The surface this minibinder covers on its target, a predicted ester cyclase from Vogesella, is a stretch of beta sheet with exposed aliphatic and aromatic side chains, bordered by charged residues, loops and a short helix. All structures and binding changes here come from computation, not from experiment.

Target sequence: MHTGITRRVALLTVAGGMMLSAGSWAATPLQVVQQYMAGWNAHDANQAAMAMDPEVEYYDVTVGESQYGVVVARDNVIRFFMNSFPDLKWQMLDKPVVTKNEVVFRWRFTGTNTGPNIDSSINEGKATGKPINFEGLSLVRIKNNKIVYQGDFYDALSLNKQLGNIK

Starting binder: DDDDDDDDDDDDEDAADSMLDIFEEFKGIFRKVRKFGSVRDVLELQLVFFEILILLFEFKQASQR

The predicted pose of the binder on its target:
């Protein structure tokens, strides 16, 4: 408890010893998603990434294929958008659909492009200064209180029109 | 039993099965179209599928009430 090794052993011991009361720190699937979104809205990519499994599969519709691993998700998705939109807000719309271990929810993403353009080929990736406001829908799968799959589908056409990246 | 049941979202007729199936099918289609479509064509198709997903979401949401 007074050294790094002691903290690690105490943490593992608490996790192992406190498994007898596992229900006291188990989160619902919706609570895990809400913790994830709180990290985004705190503009803290590490906080958002704490809700994710180390081997999370992340699907962003504009990428068109899954990316794997929490470091990739944190840096190539979460921090990427936070850098482009330093004032971003990510808001759940309507009541989510919650199944056994999955959450499907509609959302709105707002901000101002005062950081780099999301398309680095447009005007050398310079900020557009343009406001954005677009909707999406996400499917999230949770296992062991961590996001193991995050799938984002959204109106990328409106996003790019708002930025002036496409007519 | 926690460990044995965590990964068995039983593909049996859960209310979410149709959304998951459509979600996975759209991912497959996007993978193919991204390879051959123009940027505008891909973005327009993505919007159509997003609108379909919204309709499915609204239907599933109503079914849980």
């Amino acid at each position: 408890m007074h050294t790094g090794i002691t903290r690690r052993v105490a943490l593992l011991t608490v996790a192992g010893g406190m498994m007898l009361s596992a229900g006291s720190w188990a989160a619902t699937p919706l609570q895990v998603v809400q913790q994830y979104m709180a990290g985004w809205n705190a503009h803290d990519a590490n906080q958002a990434a704490m809700a994710m499994d180390p081997e999370v599969e992340y699907y962003d519709v504009t990428v068109g294929e899954s990316q794997y691993g929490v470091v990739v998700a944190r840096d190539n998705v979460i921090r990427f958008f936070m850098n482009s939109f330093p004032d971003l807000k990510w808001q759940m719309l309507d009541k989510p659909v919650v199944t056994k271990n999955e959450v499907v929810f509609r959302w709105r993403f707002t901000g101002t492009n005062t950081g780099p353009n999301i398309d680095s080929s447009i005007n050398e990736g310079k900020a557009t200064g343009k406001p954005i406001n677009f909707e999406g829908l996400s499917l999230v799968r949770i296992k062991n209180n961590k996001i193991v799959y995050q799938g984002d589908f959204y109106d990328a056409l409106s996003l790019n029109k708002q930025l002036g990246n496409i007519k | 039993d926690d460990d044995d049941d965590d990964d068995d979202d039983d593909d049996d007729e859960d209310a979410a099965d149709s959304m998951l199936d459509i979600f996975e099918e759209f991912k497959g289609i996007f993978r193919k179209v991204r390879k051959f479509g123009s940027v505008r064509d891909v973005l327009e198709l993505q919007l159509v599928f997003f609108e379909i997903l919204i309709l499915l979401f609204e239907f599933k949401q109503a079914s849980q009430r």

The binder lays its second and third helices across the sheet. Each design below edits the template, meaning the best design so far.

Predicted binding strength for the Q46A variant is far lower than for the template. Binder Q46, in the third helix, rests against target V61 and hydrogen bonds to its backbone. Alanine has neither the reach nor the amide for this, which probably explains why the variant cannot be placed reliably.

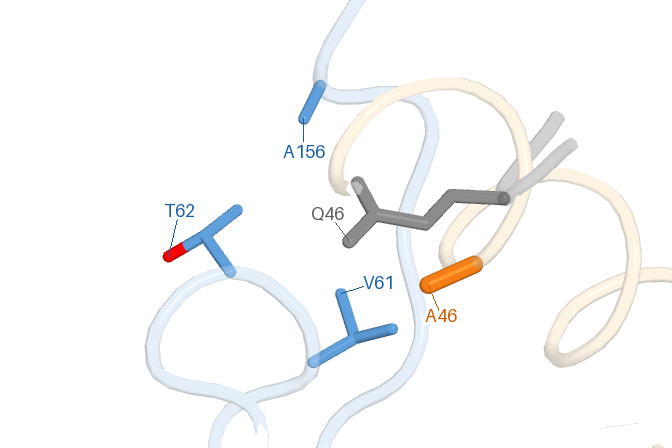
Q46A overlaid on the template's pose near target V61, T62 and A156, with the old side chain gray, the new one orange and target residues blue. Throughout, dashed lines are the polar contacts of just the one model drawn; a bond that most other predictions lack is treated as absent in the text.

For binding to the target, D9L+A16I+R65P is predicted to be beneficial. In the second helix, binder A16 touches target T99, whereas the larger isoleucine reaches V97, E102 and V104. Binder P65 adds a backbone hydrogen bond to target K95, and position 9 stays unengaged. The new contacts plausibly outweigh losses elsewhere, including the salt bridge from binder K27 to target E57. All three edits enter the template.

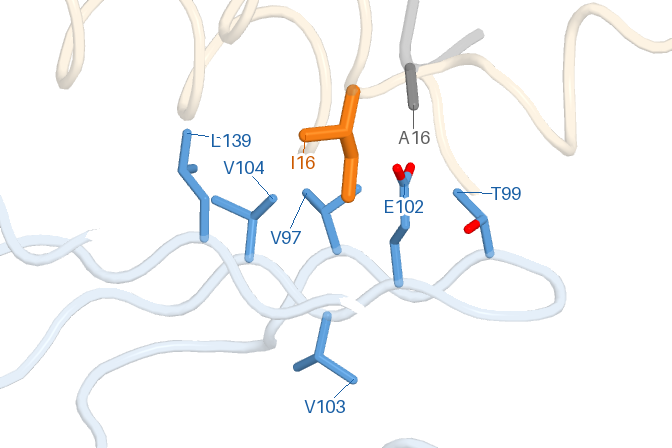
A16I with target V97, T99, E102, V104 and L139.

L20R+F23I+F50Y is expected to weaken the complex. In the template, binder L20 meets target L139, F23 meets target Y59 and F153, and F50 covers target E135 to L137 and F153 to D155. The variant sits differently, with none of the three holding a stable contact. Adding charge, removing a ring or adding a hydroxyl could each upset this packing.

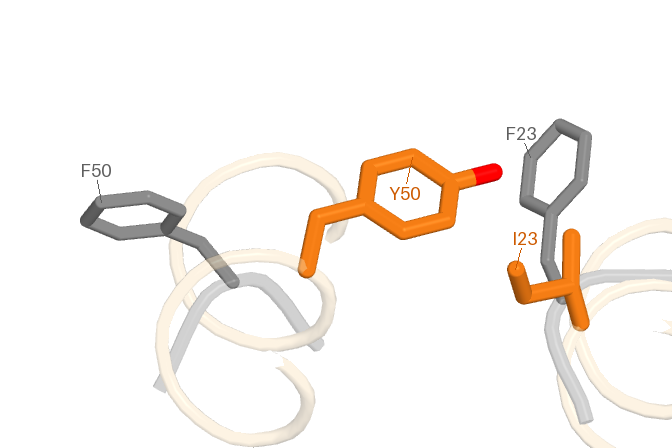
F50Y and F23I, with the old binder overlaid on the new pose and no target residue near enough to draw.

For D12A+D17E+L43D, the computed result is a large loss of binding, with no dependable pose. Binder L43 nestles among target A156, L157, N160 and I166, where burying a carboxylate should be costly. That is the likeliest cause, though binder D17 also has a salt bridge to target R141 at stake. Binder D12 only grazes target T99.

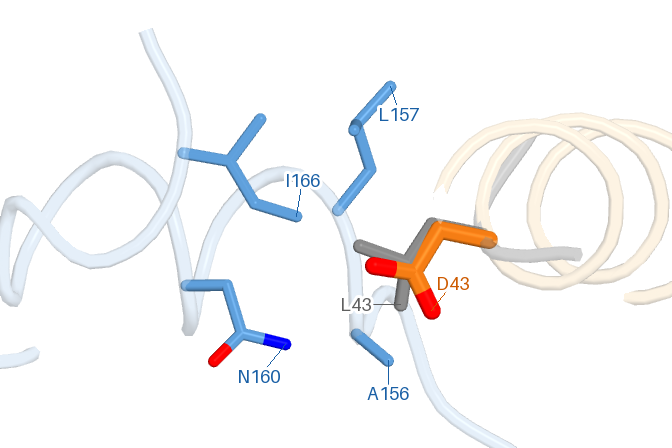
L43D with target A156, L157, N160 and I166.

Modelled binding for R40W+F57D is far weaker than for the template, and its placement is uncertain. Binder F57 lies over target V97, V104, R106 and L137, a largely greasy patch that aspartate should suit poorly. Replacing binder R40 removes a positive charge near target K161 but puts a bulky ring by I166, so either edit may contribute.

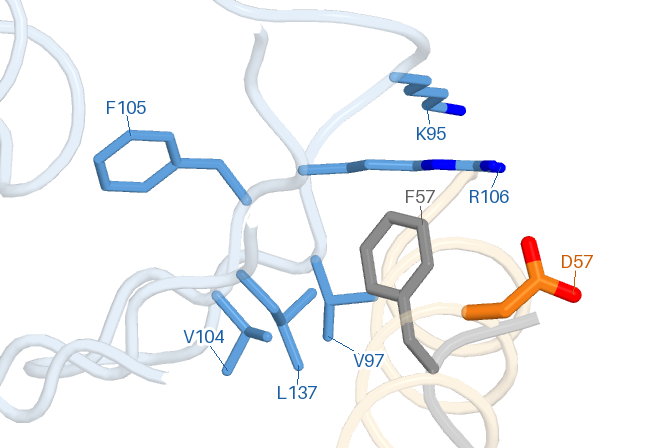
F57D overlaid on the template's pose near target V97, V104, R106 and L137.

D14E+L20R+Q64N is predicted to be highly detrimental to binding, and no convincing complex emerges. Binder D14 has no lasting contact, but L20R puts a charge where leucine meets target L139. Binder Q64 leans on target V97 and hydrogen bonds to the V98 backbone, which the shorter asparagine may not reach.

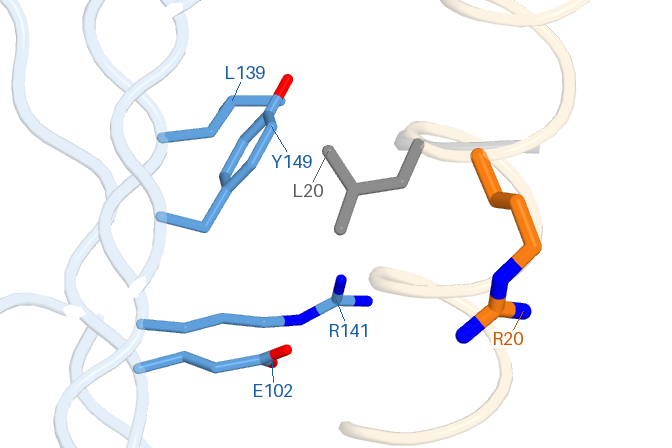
L20R overlaid on the template's pose near target E102, L139, R141 and Y149.

Expect R31M+L47F+L53Q to weaken the complex greatly. Binder F47 keeps leucine's contact with target D155 and adds L157, while position 31 loses only a glancing touch on target G64. Binder L53 sits against target F153, but glutamine there merely brushes L137. Losing that hydrophobic contact may be the cost, though the larger ring at 47 could also fit badly.

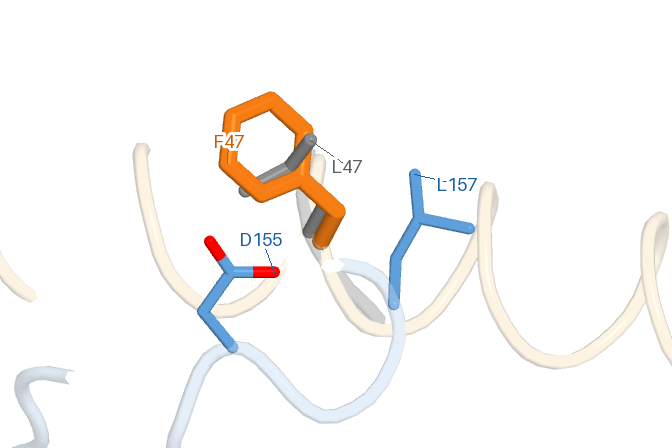
L47F with target D155 and L157.

With L20R+Q64F, predicted binding shows a large loss against the template, and the pose is unresolved. Arginine again replaces the leucine facing target L139, and phenylalanine cannot supply glutamine's side-chain hydrogen bond to the target V98 backbone. The two effects cannot be separated.

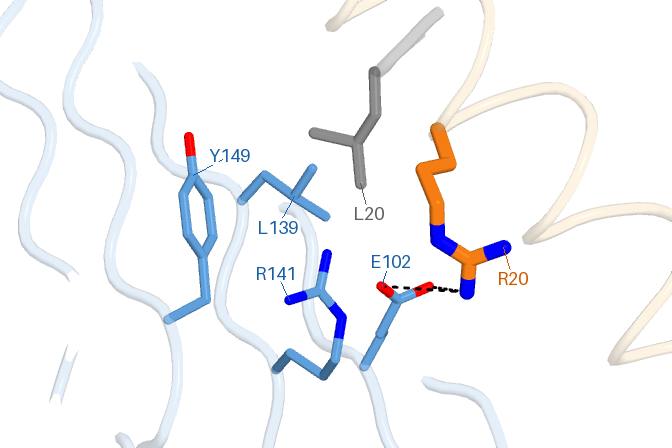
L20R with target E102, L139, R141 and Y149.

Computed binding for L47I+F50I+E58Q is lower than for the template. Binder I47 retains target D155 and adds L157, but I50 reaches only F153 and Y154 of the broad patch the ring covered. Binder Q58 gives up the salt bridge to target R106, and binder I54 loses its hold on R106 and L137. The third helix seems to grip less of the sheet.

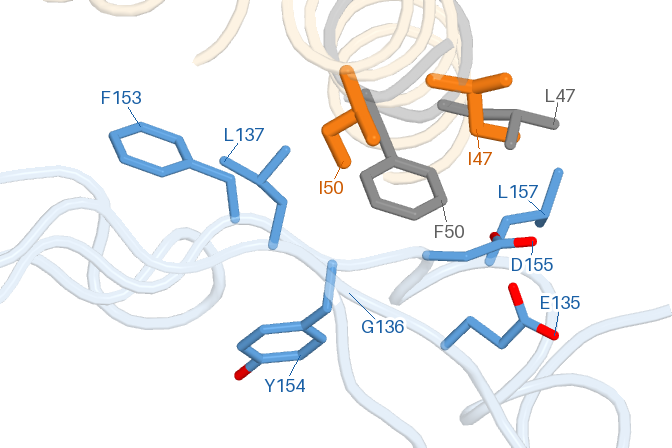
F50I and L47I with target E135 to L137, F153 to D155, and L157.

For binding, V39K+F49L is modelled as beneficial. Binder V39 has no regular partner, whereas the long, positive lysine forms a salt bridge with D119 in a target loop. Leucine at 49 keeps phenylalanine's contact with target F153. The salt bridge is the tempting explanation, but neither edit is tested alone. Both join the template.

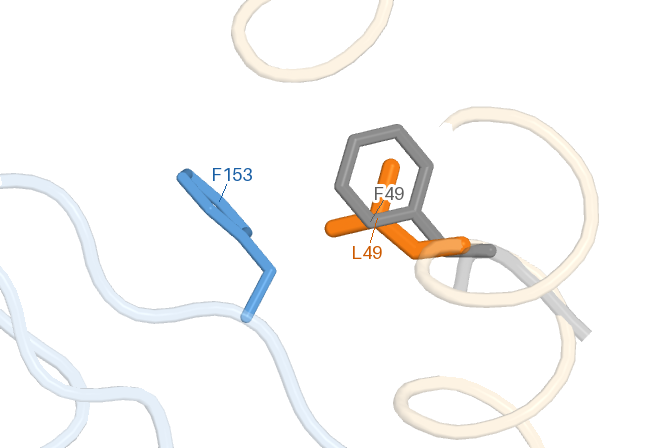
F49L with target F153.

R34V is expected to leave the strength of the complex about unchanged. In this template binder R34 only skims target V61 and G64, and valine makes no lasting contact, so there is apparently little to lose. The template keeps arginine.

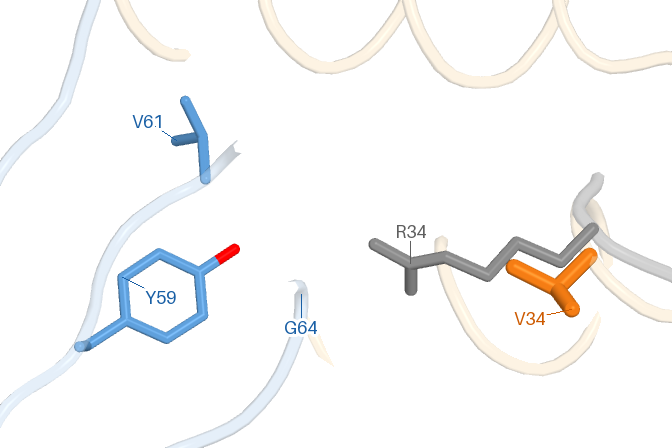
R34V with target Y59, V61 and G64.

For L47A, the prediction is a large loss of binding. Binder L47 lies against target D155, while alanine touches L157 instead. Contacts also shift along the second helix: binder K27 and F30 gain some, but I16 loses target E102 and L139, and D17 loses its salt bridge to target R141. This suggests that leucine helps seat the whole binder.

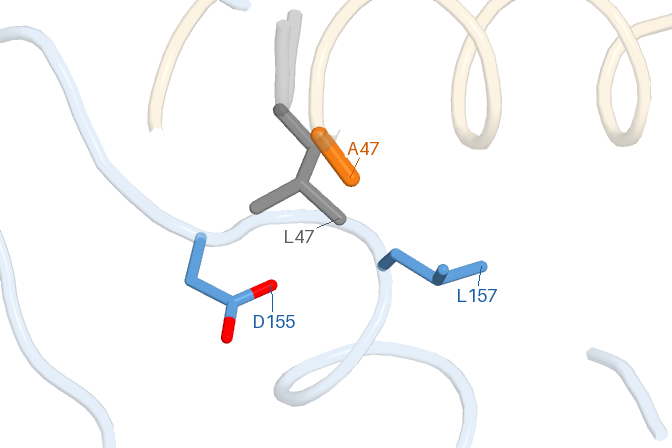
L47A with target D155 and L157.

Predicted binding for E13L+F50A+I54H falls far below the template's, with no trustworthy placement. Alanine removes the broad footprint of binder F50, and histidine puts a polar ring where I54 meets target R106 and L137. These probably matter more than the edit to binder E13, a loop residue that only grazes target T99 to E102.

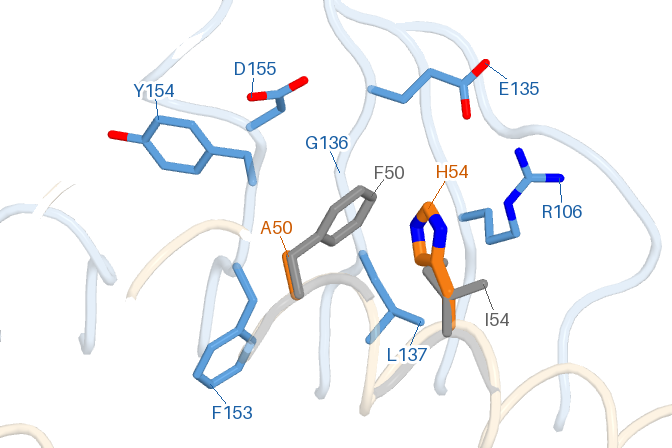
F50A and I54H with target R106, E135 to L137, and F153 to D155.

L49A+F50Q is computed to be strongly detrimental to binding, again without a settled pose. Binder L49 touches target F153, and F50 spans the adjacent strand surface. Shrinking one and making the other polar probably strips much of the hydrophobic cover from this patch.

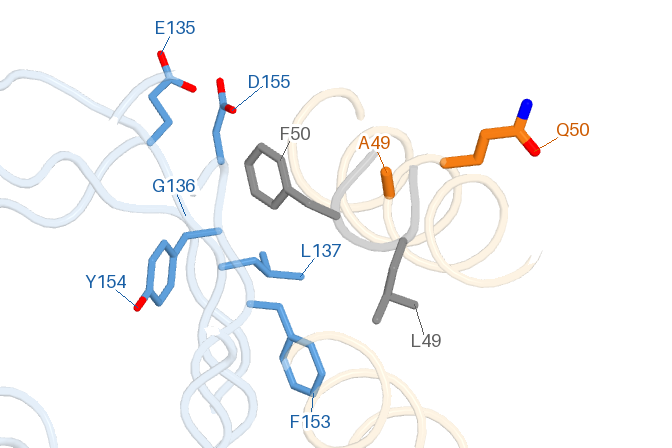
F50Q and L49A overlaid on the template's pose near target E135 to L137 and F153 to D155.

E13N+F50S is expected to weaken the complex severely. Binder S50 touches target F153 and Y154 and even hydrogen bonds to the Y154 backbone, but it leaves E135 to L137 and D155. Binder I54 also loses target R106, while N13 remains marginal. A hydrogen bond seems a poor substitute for the ring's packing.

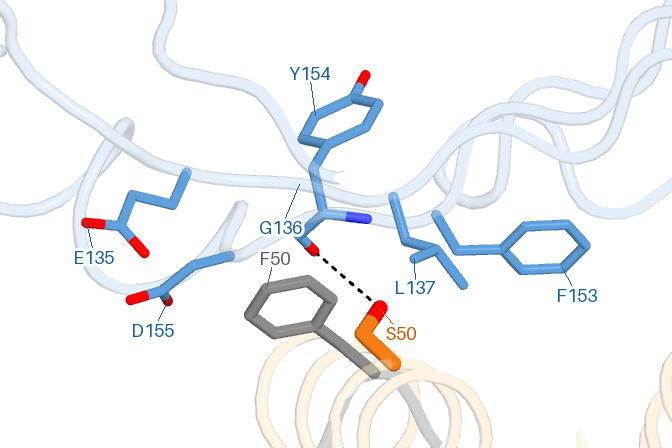
F50S with target E135 to L137 and F153 to D155.

For E13Y, the modelled result is a gain in binding over the template. Binder E13 brushes target T99 to E102, yet tyrosine has no stable contact at all. Elsewhere, binder Q64 gains a hydrogen bond to the target P96 backbone, and binder D14 comes near the like-charged target E102. The contacts do not clearly explain the gain. E13Y is carried forward.

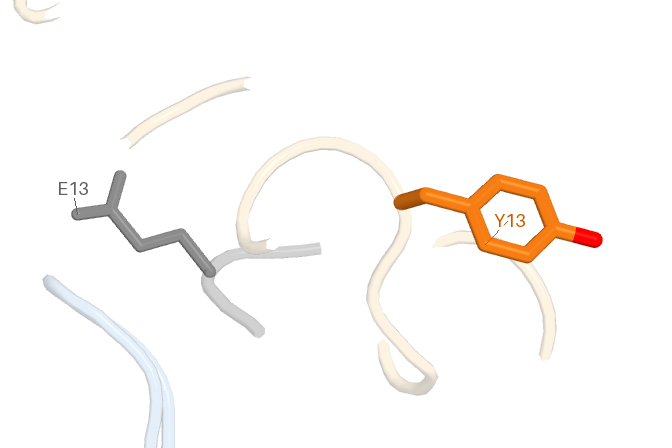
E13Y, with the old binder overlaid on the new pose and no target residue near enough to draw.

Binding for L20R+R31K+I54L is predicted to be weaker than for the template. Binder R20 trades leucine's packing against target L139 and Y149 for a salt bridge to E102, but lands near the positive R141, which loses its bridge to binder D17. Binder L54 keeps target R106 but not L137, and position 31 stays unengaged. The new charge pair apparently fails to repay these losses.

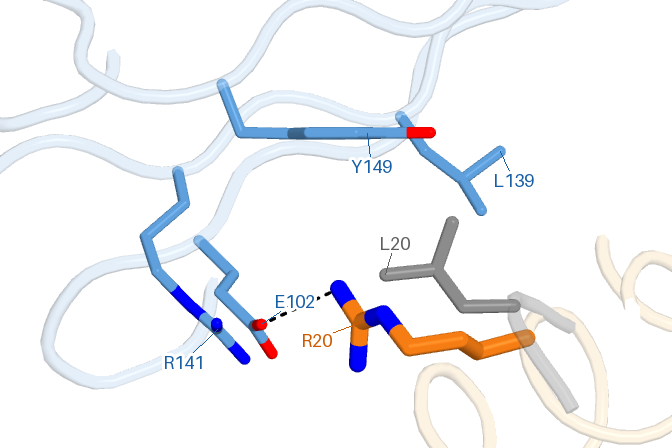
L20R with target E102, L139, R141 and Y149.

For binding, K60F is predicted to be roughly neutral. Both side chains rest on target V97, so lysine's aliphatic stem may already provide what this spot can use. The edit is not kept.

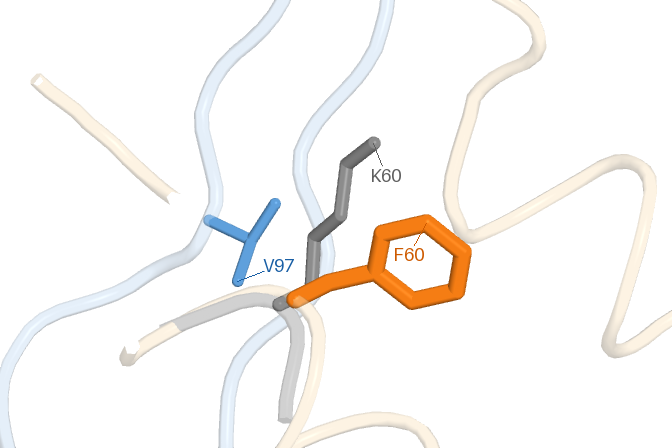
K60F with target V97.

The best design overall carries D9L+E13Y+A16I+V39K+F49L+R65P. It is predicted to bind far better than the start, with a confidently modelled interface.

Final binder: DDDDDDDDLDDDYDAIDSMLDIFEEFKGIFRKVRKFGSKRDVLELQLVLFEILILLFEFKQASQP

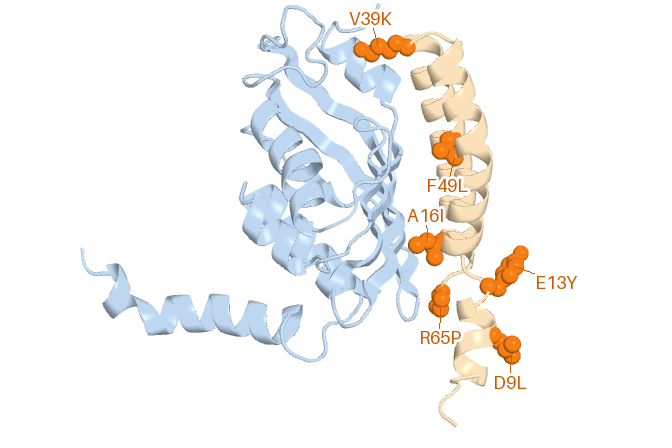
The final complex, with the target pale blue, the binder pale orange and side chains that differ from the start as orange spheres.

The predictions favor a hydrophobic face on the binder's third helix: phenylalanine at 50 and 57 over the sheet, leucine at 43, 47 and 53, and isoleucine at 54. On the second helix they favor nonpolar I16, L20 and F23. Around this core they favor Q46 and Q64 for hydrogen bonds to the target backbone, and K39 and E58 opposite target D119 and R106. Single edits support Q46, L47 and the tyrosine at 13, while the other preferences are inferred from combined edits. Binder positions 34 and 60 each tolerate the one replacement tried.

The edits to avoid, by the same predictions, are trimming binder Q46 or L47 to alanine and putting charged or polar side chains into the hydrophobic face. Every design that replaces F50 or includes L20R fares worse, even when it gains a hydrogen bond or a salt bridge.